# Swapping side chains in a minibinder against SsgA

The target was SsgA, a Streptomyces sporulation and cell division protein.

Target sequence: MPDSCRRTVTATMLLPGGRRLRLPALMVYDPKDCLAVRVTFGLGRPDAATWVFAWELLSRGLTGAAGIGDVRVAPVAGTDARLLLRLGRPGDIAELELDAADVLAFVAVAREHAPRDNREIRDALAGELSRIRQRA

Starting binder: MEELVRELVAKVKEFFEQEGEVLSEEDQEILFEILKEYFKKGGRPASLDSPDDVLEVLRNGFFIVRRMQ

This is the structural model for those sequences.
Amino acid sequence: MPDSCRRTVTATMLLPGGRRLRLPALMVYDPKDCLAVRVTFGLGRPDAATWVFAWELLSRGLTGAAGIGDVRVAPVAGTDARLLLRLGRPGDIAELELDAADVLAFVAVAREHAPRDNREIRDALAGELSRIRQRA
Amino acid sequence: MEELVRELVAKVKEFFEQEGEVLSEEDQEILFEILKEYFKKGGRPASLDSPDDVLEVLRNGFFIVRRMQ
């Protein structure tokens, strides 16, 4: 009986000129896509954006820089414990901050439902290979 | 560069074989392309000595490829 895990948090988007915009972000972990997290920024708006990436990027990002390419996560130094998400490509990057406590709580729940032993993880990766093969 | 990628494919293949699976030649070619994209995006694994290190590289590579499609 697979259960998805959902958490709505407040993200702060960093805008040009030092402006900041608070917006809702919905984080979803679905055991049927067990390597991924789906994060929807601006939930309920017609311009909402969803990013899909490895849920463990959030976990690793709590303690250091994680990720390559178009999703990167790292801690932010400051008065509050926060994480910086950098989404997109050079020249077109969205920067969003999340409270580390919110991310930690979500990651803890995702870890409880994610595959834990090497066989389960290997089977999930084999599924990804099969999907790539089918689309070729 | 391709030598490093082939070395990583070999380590991933070893990881799967230790769990009792045999990767097809087609799957090995897919892994080669995934790991090539990983390096192209600046990935540089410090170590592949543990299963966790191997899994991290694979997860990043898969999502890189998924987003290209």

Every structure and outcome described here was predicted, and none was measured.

## Step 1: Phe16Gln, Phe63Asn, Arg67Lys

The swaps changed binder Phe16 in helix 1, and Phe63 and Arg67 in helix 3. Their contacts were unknown because the starting design could not be placed reliably on SsgA. Predicted binding went down, so the start remained the parent, the best design so far. The variant was also unplaced, although losing two aromatic rings may have removed useful hydrophobic surface.

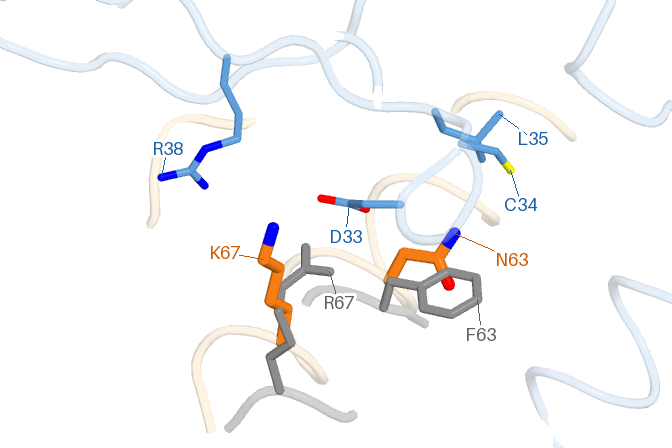
Phe63Asn and Arg67Lys near target Asp33, Leu35 and Arg38, with the old binder laid onto the new pose (old side chains gray, new orange, target blue). Only one of the repeated predictions is pictured each time, with dashes for its possible hydrogen bonds; the text follows the consensus of the predictions, so the two can differ.

## Step 2: Lys41Gln, Phe63Ile

Binder Lys41 in helix 2 lost its charge, and Phe63 became a branched hydrophobic residue. The variant was predicted to bind about as strongly as the parent, which was retained. Neither had a dependable pose, so the tie revealed little about either position.

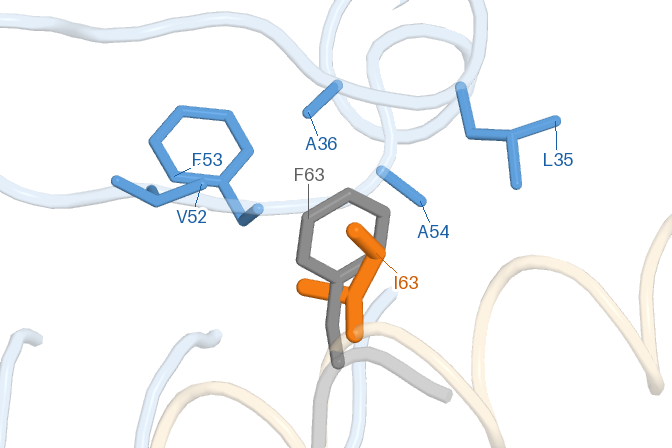
Phe63Ile beside target Leu35, Val52 and Phe53.

## Step 3: Leu55Met, Phe62Ile, Arg66Gln

These swaps made one side chain more flexible and removed a ring and a charge, all in the binder's helix 3. When they entered the parent, computed binding declined, and they were dropped. No trustworthy contacts explained why.

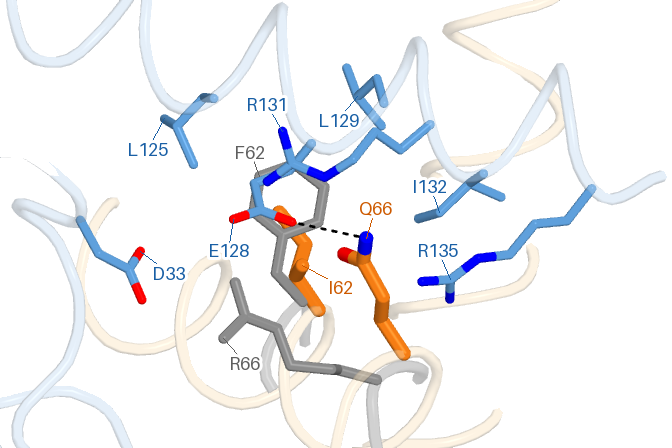
Arg66Gln and Phe62Ile near target Asp33, Glu128 and Ile132.

## Step 4: Glu21Thr, Asp27Val, Leu55Phe

The binder gave up acids at loop residue Glu21 and helix 2 residue Asp27, while Leu55 became aromatic. Relative to the parent, the variant was expected to bind worse and was discarded. Valine's low helix propensity may have contributed, but the pose remained uncertain.

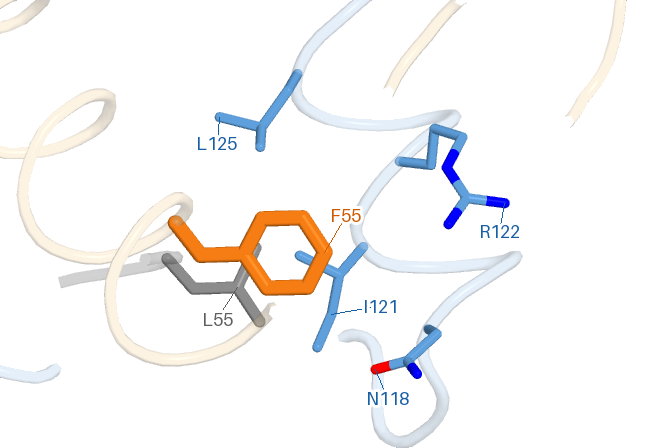
Leu55Phe near target Asn118, Ile121 and Leu125.

## Step 5: Phe16Trp, Glu19Arg, Glu56Asp

In the binder's helix 1, Phe16 grew and Glu19 reversed charge; in helix 3, Glu56 was shortened. The prediction was for weaker binding, and the parent stayed. The effects of size and charge could not be separated.

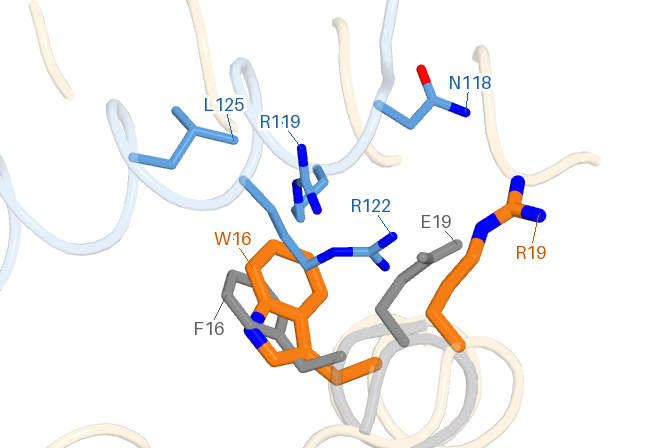
Glu19Arg and Phe16Trp near target Arg119, Arg122 and Leu125.

## Step 6: Glu19His, Glu21Asp

Binder Glu19 became a mostly neutral histidine, and Glu21 a shorter acid. This variant was modelled to bind less strongly and was set aside. With no settled pose, the cause stayed open.

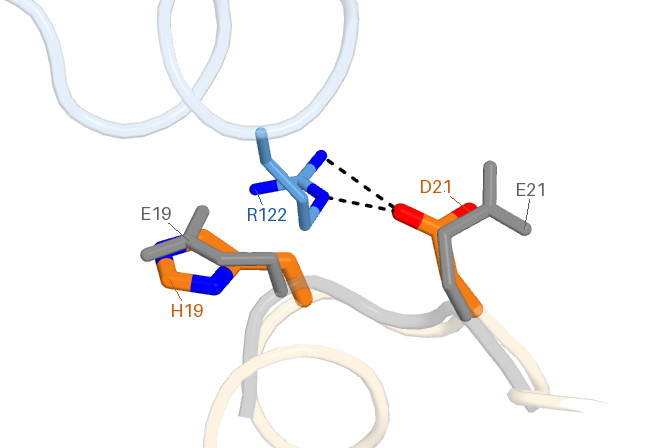
Glu19His and Glu21Asp near target Arg122, with the old binder laid onto the new pose.

## Step 7: Phe15Lys, Leu55Val

Lysine replaced binder Phe15 in helix 1, and Leu55 shrank. With these swaps, predicted binding declined, so neither was kept. Both reduced hydrophobic surface, a possible cause that the uncertain placement could not confirm.

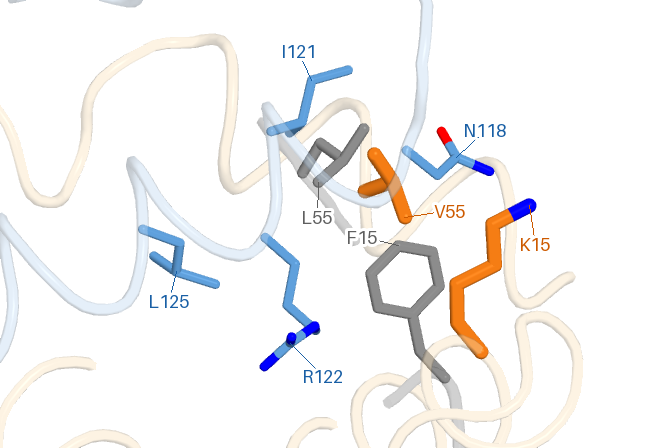
Phe15Lys and Leu55Val near target Asn118, Arg122 and Leu125.

## Step 8: Phe16Tyr, Ile34Ala, Leu55Ile

Binder Phe16 gained a hydroxyl, Ile34 in helix 2 was trimmed, and Leu55 changed its branching. Compared with the parent, the variant was predicted to bind worse and was dropped. Again, no reliable pose supplied a reason.

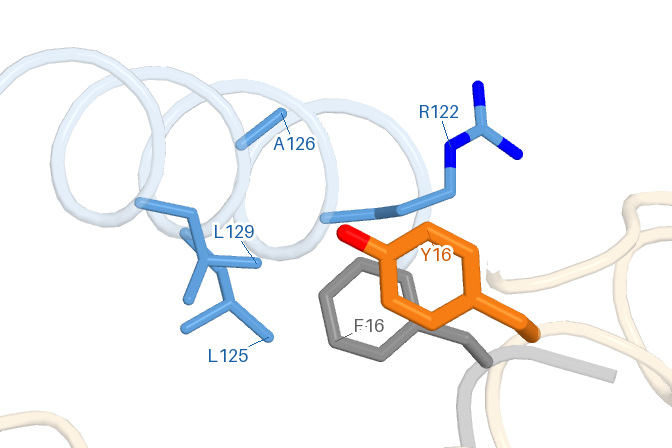
Phe16Tyr near target Arg122, Leu125 and Ala126.

## Step 9: Ile64Phe, Met68Asn

In the binder's helix 3, Ile64 became aromatic and Met68 polar; neither had known contacts. Predicted binding went up sharply, and the variant became the parent.

The binder now had a well-defined pose. Its Phe64 lay against target Asp70, while its Asn68 only grazed target Asp70 and Arg89. The ring may have helped seat the helix, but these modest contacts did not fully explain the gain, and neither swap was tested alone.

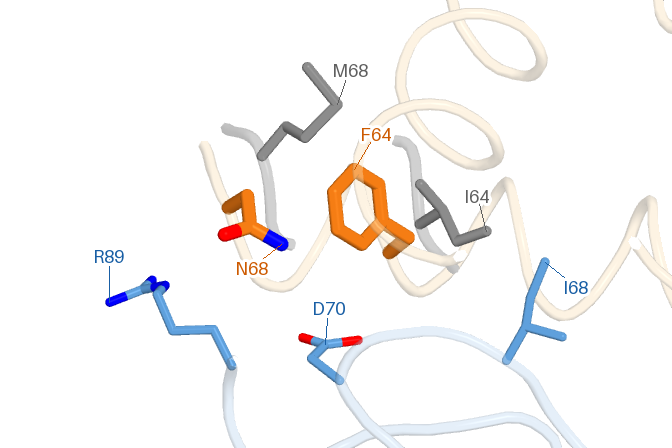
Ile64Phe and Met68Asn near target Ile68, Asp70 and Arg89.

## Step 10: Arg59Lys, Asn60Phe, Gln69Leu

In helix 3, binder Arg59 formed a salt bridge with target Glu56, and binder Asn60 brushed target Ala54, Leu57 and Gly67. The binder's terminal Gln69 touched and hydrogen-bonded to target Arg135. The variant was predicted to bind far less strongly and was rejected.

Binder Lys59 kept the bridge, and Phe60 pressed against target Ala54 and Leu57. Binder Leu69 made only a backbone hydrogen bond to target Arg135. Elsewhere, binder Ile30 met target Ile132, while binder Arg66 left target Val52. The bulky new ring may have shifted the helix, though the altered terminus could also have mattered.

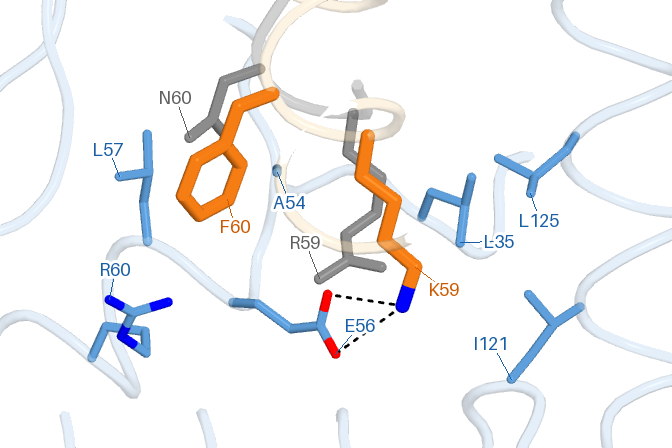
Arg59Lys and Asn60Phe near target Ala54, Glu56 and Leu57.

## Step 11: Phe63Val, Arg67Gln

Binder Phe63 nestled among target Leu35, Ala36, Val52, Phe53 and Ala54. Binder Arg67 lay against target Trp51, Val52 and Val71, hydrogen-bonded to the Val52 backbone and formed a salt bridge with target Asp70. When both were swapped, computed binding declined steeply, and the parent stood.

The defined pose disappeared. Valine was probably too small for the hydrophobic patch, and neutral glutamine could not replace the salt bridge.

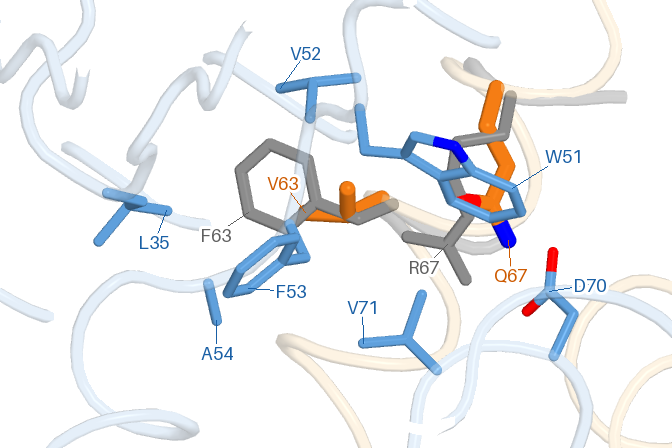
Arg67Gln and Phe63Val near target Trp51, Val52 and Asp70, with the variant laid onto the parent's pose.

## Step 12: Leu58Ala, Asn60Phe, Phe63Val

Binder Leu58 in helix 3 rested on target Leu125, while Asn60 bordered the patch that Phe63 occupied. Relative to the parent, the variant was expected to bind far worse and was discarded. It could not be placed with confidence; the added ring apparently did not compensate for shrinking two hydrophobic side chains.

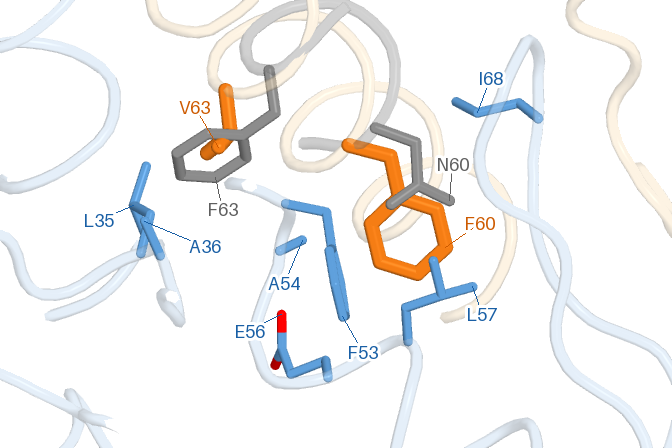
Phe63Val and Asn60Phe near target Leu35, Phe53 and Leu57.

## Step 13: Phe62Leu, Phe63Val

Binder Phe62 contacted Leu125, Glu128, Leu129 and Ile132 on a target helix, while its neighbour Phe63 covered the hydrophobic patch. The prediction was for much weaker binding, so the parent remained. No clear pose survived, perhaps because the binder lost packing against two target surfaces at once.

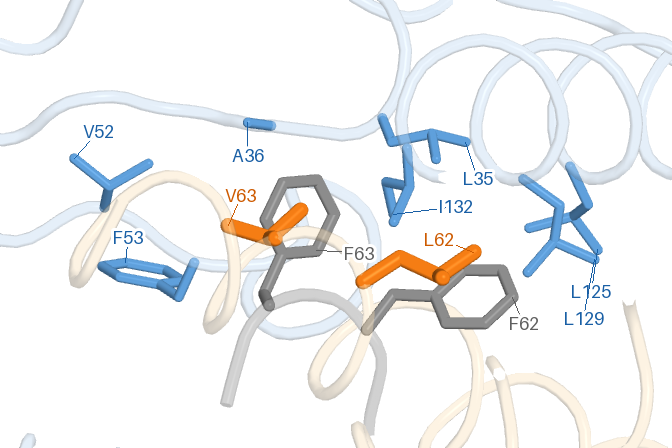
Phe63Val and Phe62Leu near target Val52, Leu125 and Ile132.

## Step 14: Phe16Tyr, Glu19Lys, Asp27Ser

Binder Phe16 touched target Arg122, Leu125 and Ala126, and binder Glu19 touched target Asn118 and Arg122. Binder Asp27 met target Leu129 and formed a salt bridge with target Arg133. The variant was modelled to bind far less strongly and was dropped. Its placement became uncertain, plausibly because removing two acids and adding a lysine suited this arginine-rich helix poorly.

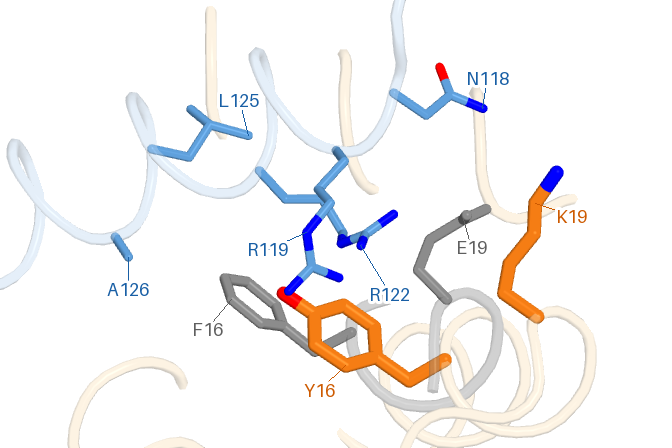
Phe16Tyr and Glu19Lys near target Arg119, Arg122 and Ala126.

## Step 15: Asn60Phe, Arg67Gln

Binder Asn60 made only glancing contacts, whereas Arg67 held target Val52 and Asp70. With these swaps in the parent, predicted binding fell sharply, and neither was kept. The pose was lost even with binder Phe63 intact. The missing salt bridge, crowding by the new ring, or both may have been responsible.

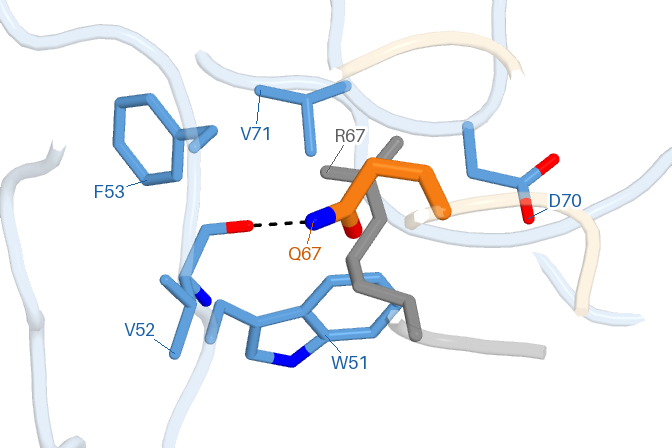
Arg67Gln near target Trp51, Val52 and Asp70.

## Step 16: Tyr38Glu, Phe63Leu

Binder Tyr38 in helix 2 leaned on target Ile68 and hydrogen-bonded to its backbone; binder Phe63 filled the patch around target Phe53. Against the parent, the variant was predicted to bind far worse and was rejected. It lacked a reliable pose. Glutamate probably could not reproduce tyrosine's hydrogen bond, and leucine may have filled the patch less completely.

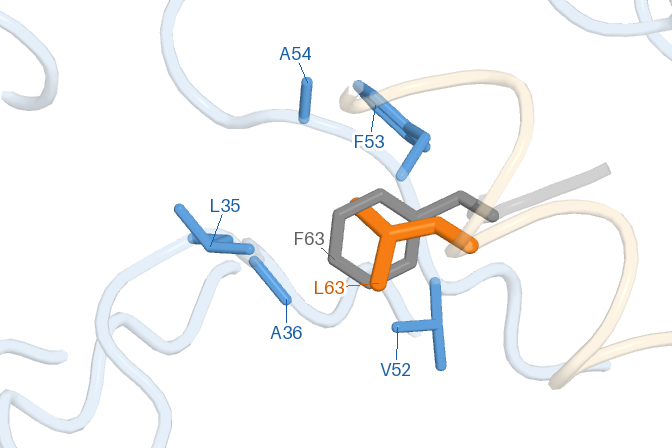
Phe63Leu beside target Leu35, Val52 and Phe53.

## Step 17: Asp27Glu, Leu58Met

Binder Asp27, paired with target Arg133, and binder Leu58, resting on target Leu125, both gained length. Computed binding went far down, and the parent stayed. The pose became uncertain although charge and hydrophobic character were preserved, suggesting that exact shape mattered at one or both sites.

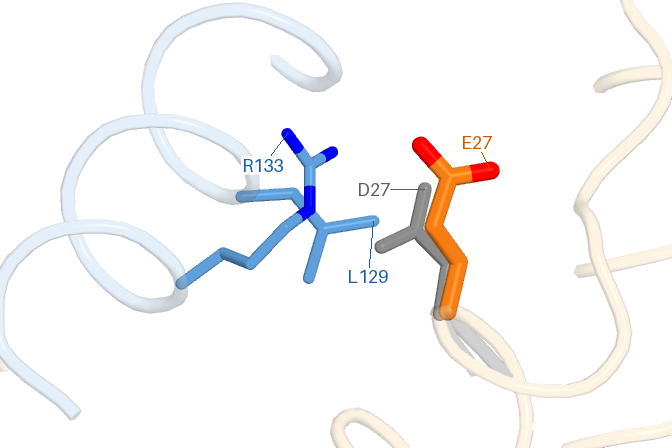
Asp27Glu near target Leu129 and Arg133, with the variant laid onto the parent's pose.

## Step 18: Arg59Lys, Phe62Leu, Val65Tyr

In helix 3, binder Arg59 paired with target Glu56, Phe62 spanned the target helix from Leu125 to Ile132, and Val65 touched target Ile132. The variant was predicted to bind more strongly and became the parent.

Binder Lys59 kept the salt bridge, Leu62 touched only target Glu128, and Tyr65 lay against target Ile132. Target Arg122 gained a backbone hydrogen bond with binder Phe15 and a salt bridge with binder Glu19. However, Glu19 left target Asn118, binder Tyr38 and Phe39 stopped packing against target Ile68, and binder Glu21 approached the like-charged target Asp123.

A small repositioning may have favored helix 1, though no single swap could be credited. Arg59Lys and Phe62Leu were tolerated here, which cast suspicion on their companions in steps 10 and 13.

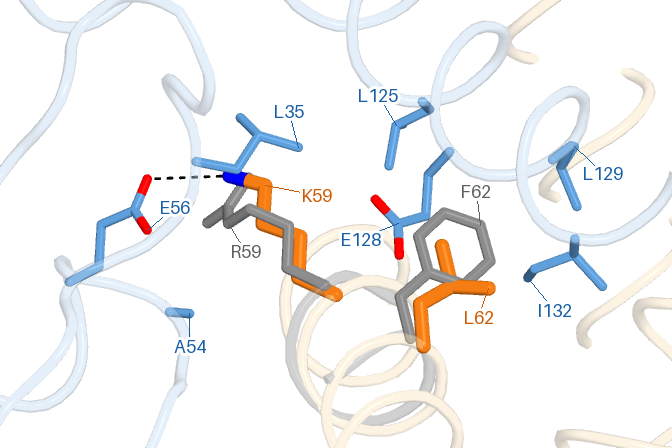
Phe62Leu and Arg59Lys near target Glu56, Glu128 and Ile132.

## The design with Arg59Lys, Phe62Leu, Ile64Phe, Val65Tyr and Met68Asn

The best design combined steps 9 and 18. It had a confidently modelled interface and was predicted to bind far better than the start.

Final binder: MEELVRELVAKVKEFFEQEGEVLSEEDQEILFEILKEYFKKGGRPASLDSPDDVLEVLKNGLFFYRRNQ

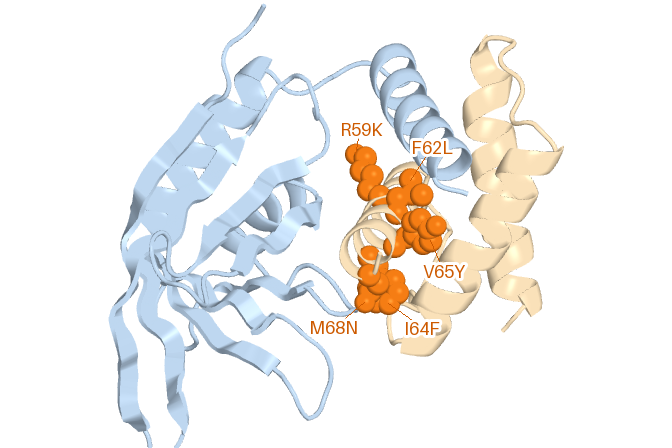
The final complex, with the target pale blue, the binder pale orange and side chains that differ from the start as orange spheres.

The predictions favored a binder whose helix 3 bridged two target surfaces. On the strands and adjoining loops, they favored aromatic binder Phe63 in the hydrophobic patch, positive Arg67 reaching target Asp70 and the target Val52 backbone, and Phe64 alongside. Against the target helix carrying Leu125 and Ile132, the best design placed the hydrophobic surfaces of its Leu58, Leu62 and Tyr65, with its Phe15 and Phe16 against target Arg122.

Complementary charges surrounded this packing: binder Glu19 with target Arg119 and Arg122, binder Asp27 with target Arg133, binder Glu56 with target Arg60, binder Lys59 with target Glu56, and binder Arg66 with target Asp33 and Glu128.

Because swaps always came in groups, individual preferences remained inferences. Within that limit, the predictions argued against shrinking binder Phe63, neutralizing Arg67, putting a bulky ring at position 60, removing the acids that faced the target's arginines, or reshaping binder Asp27 and Leu58 together.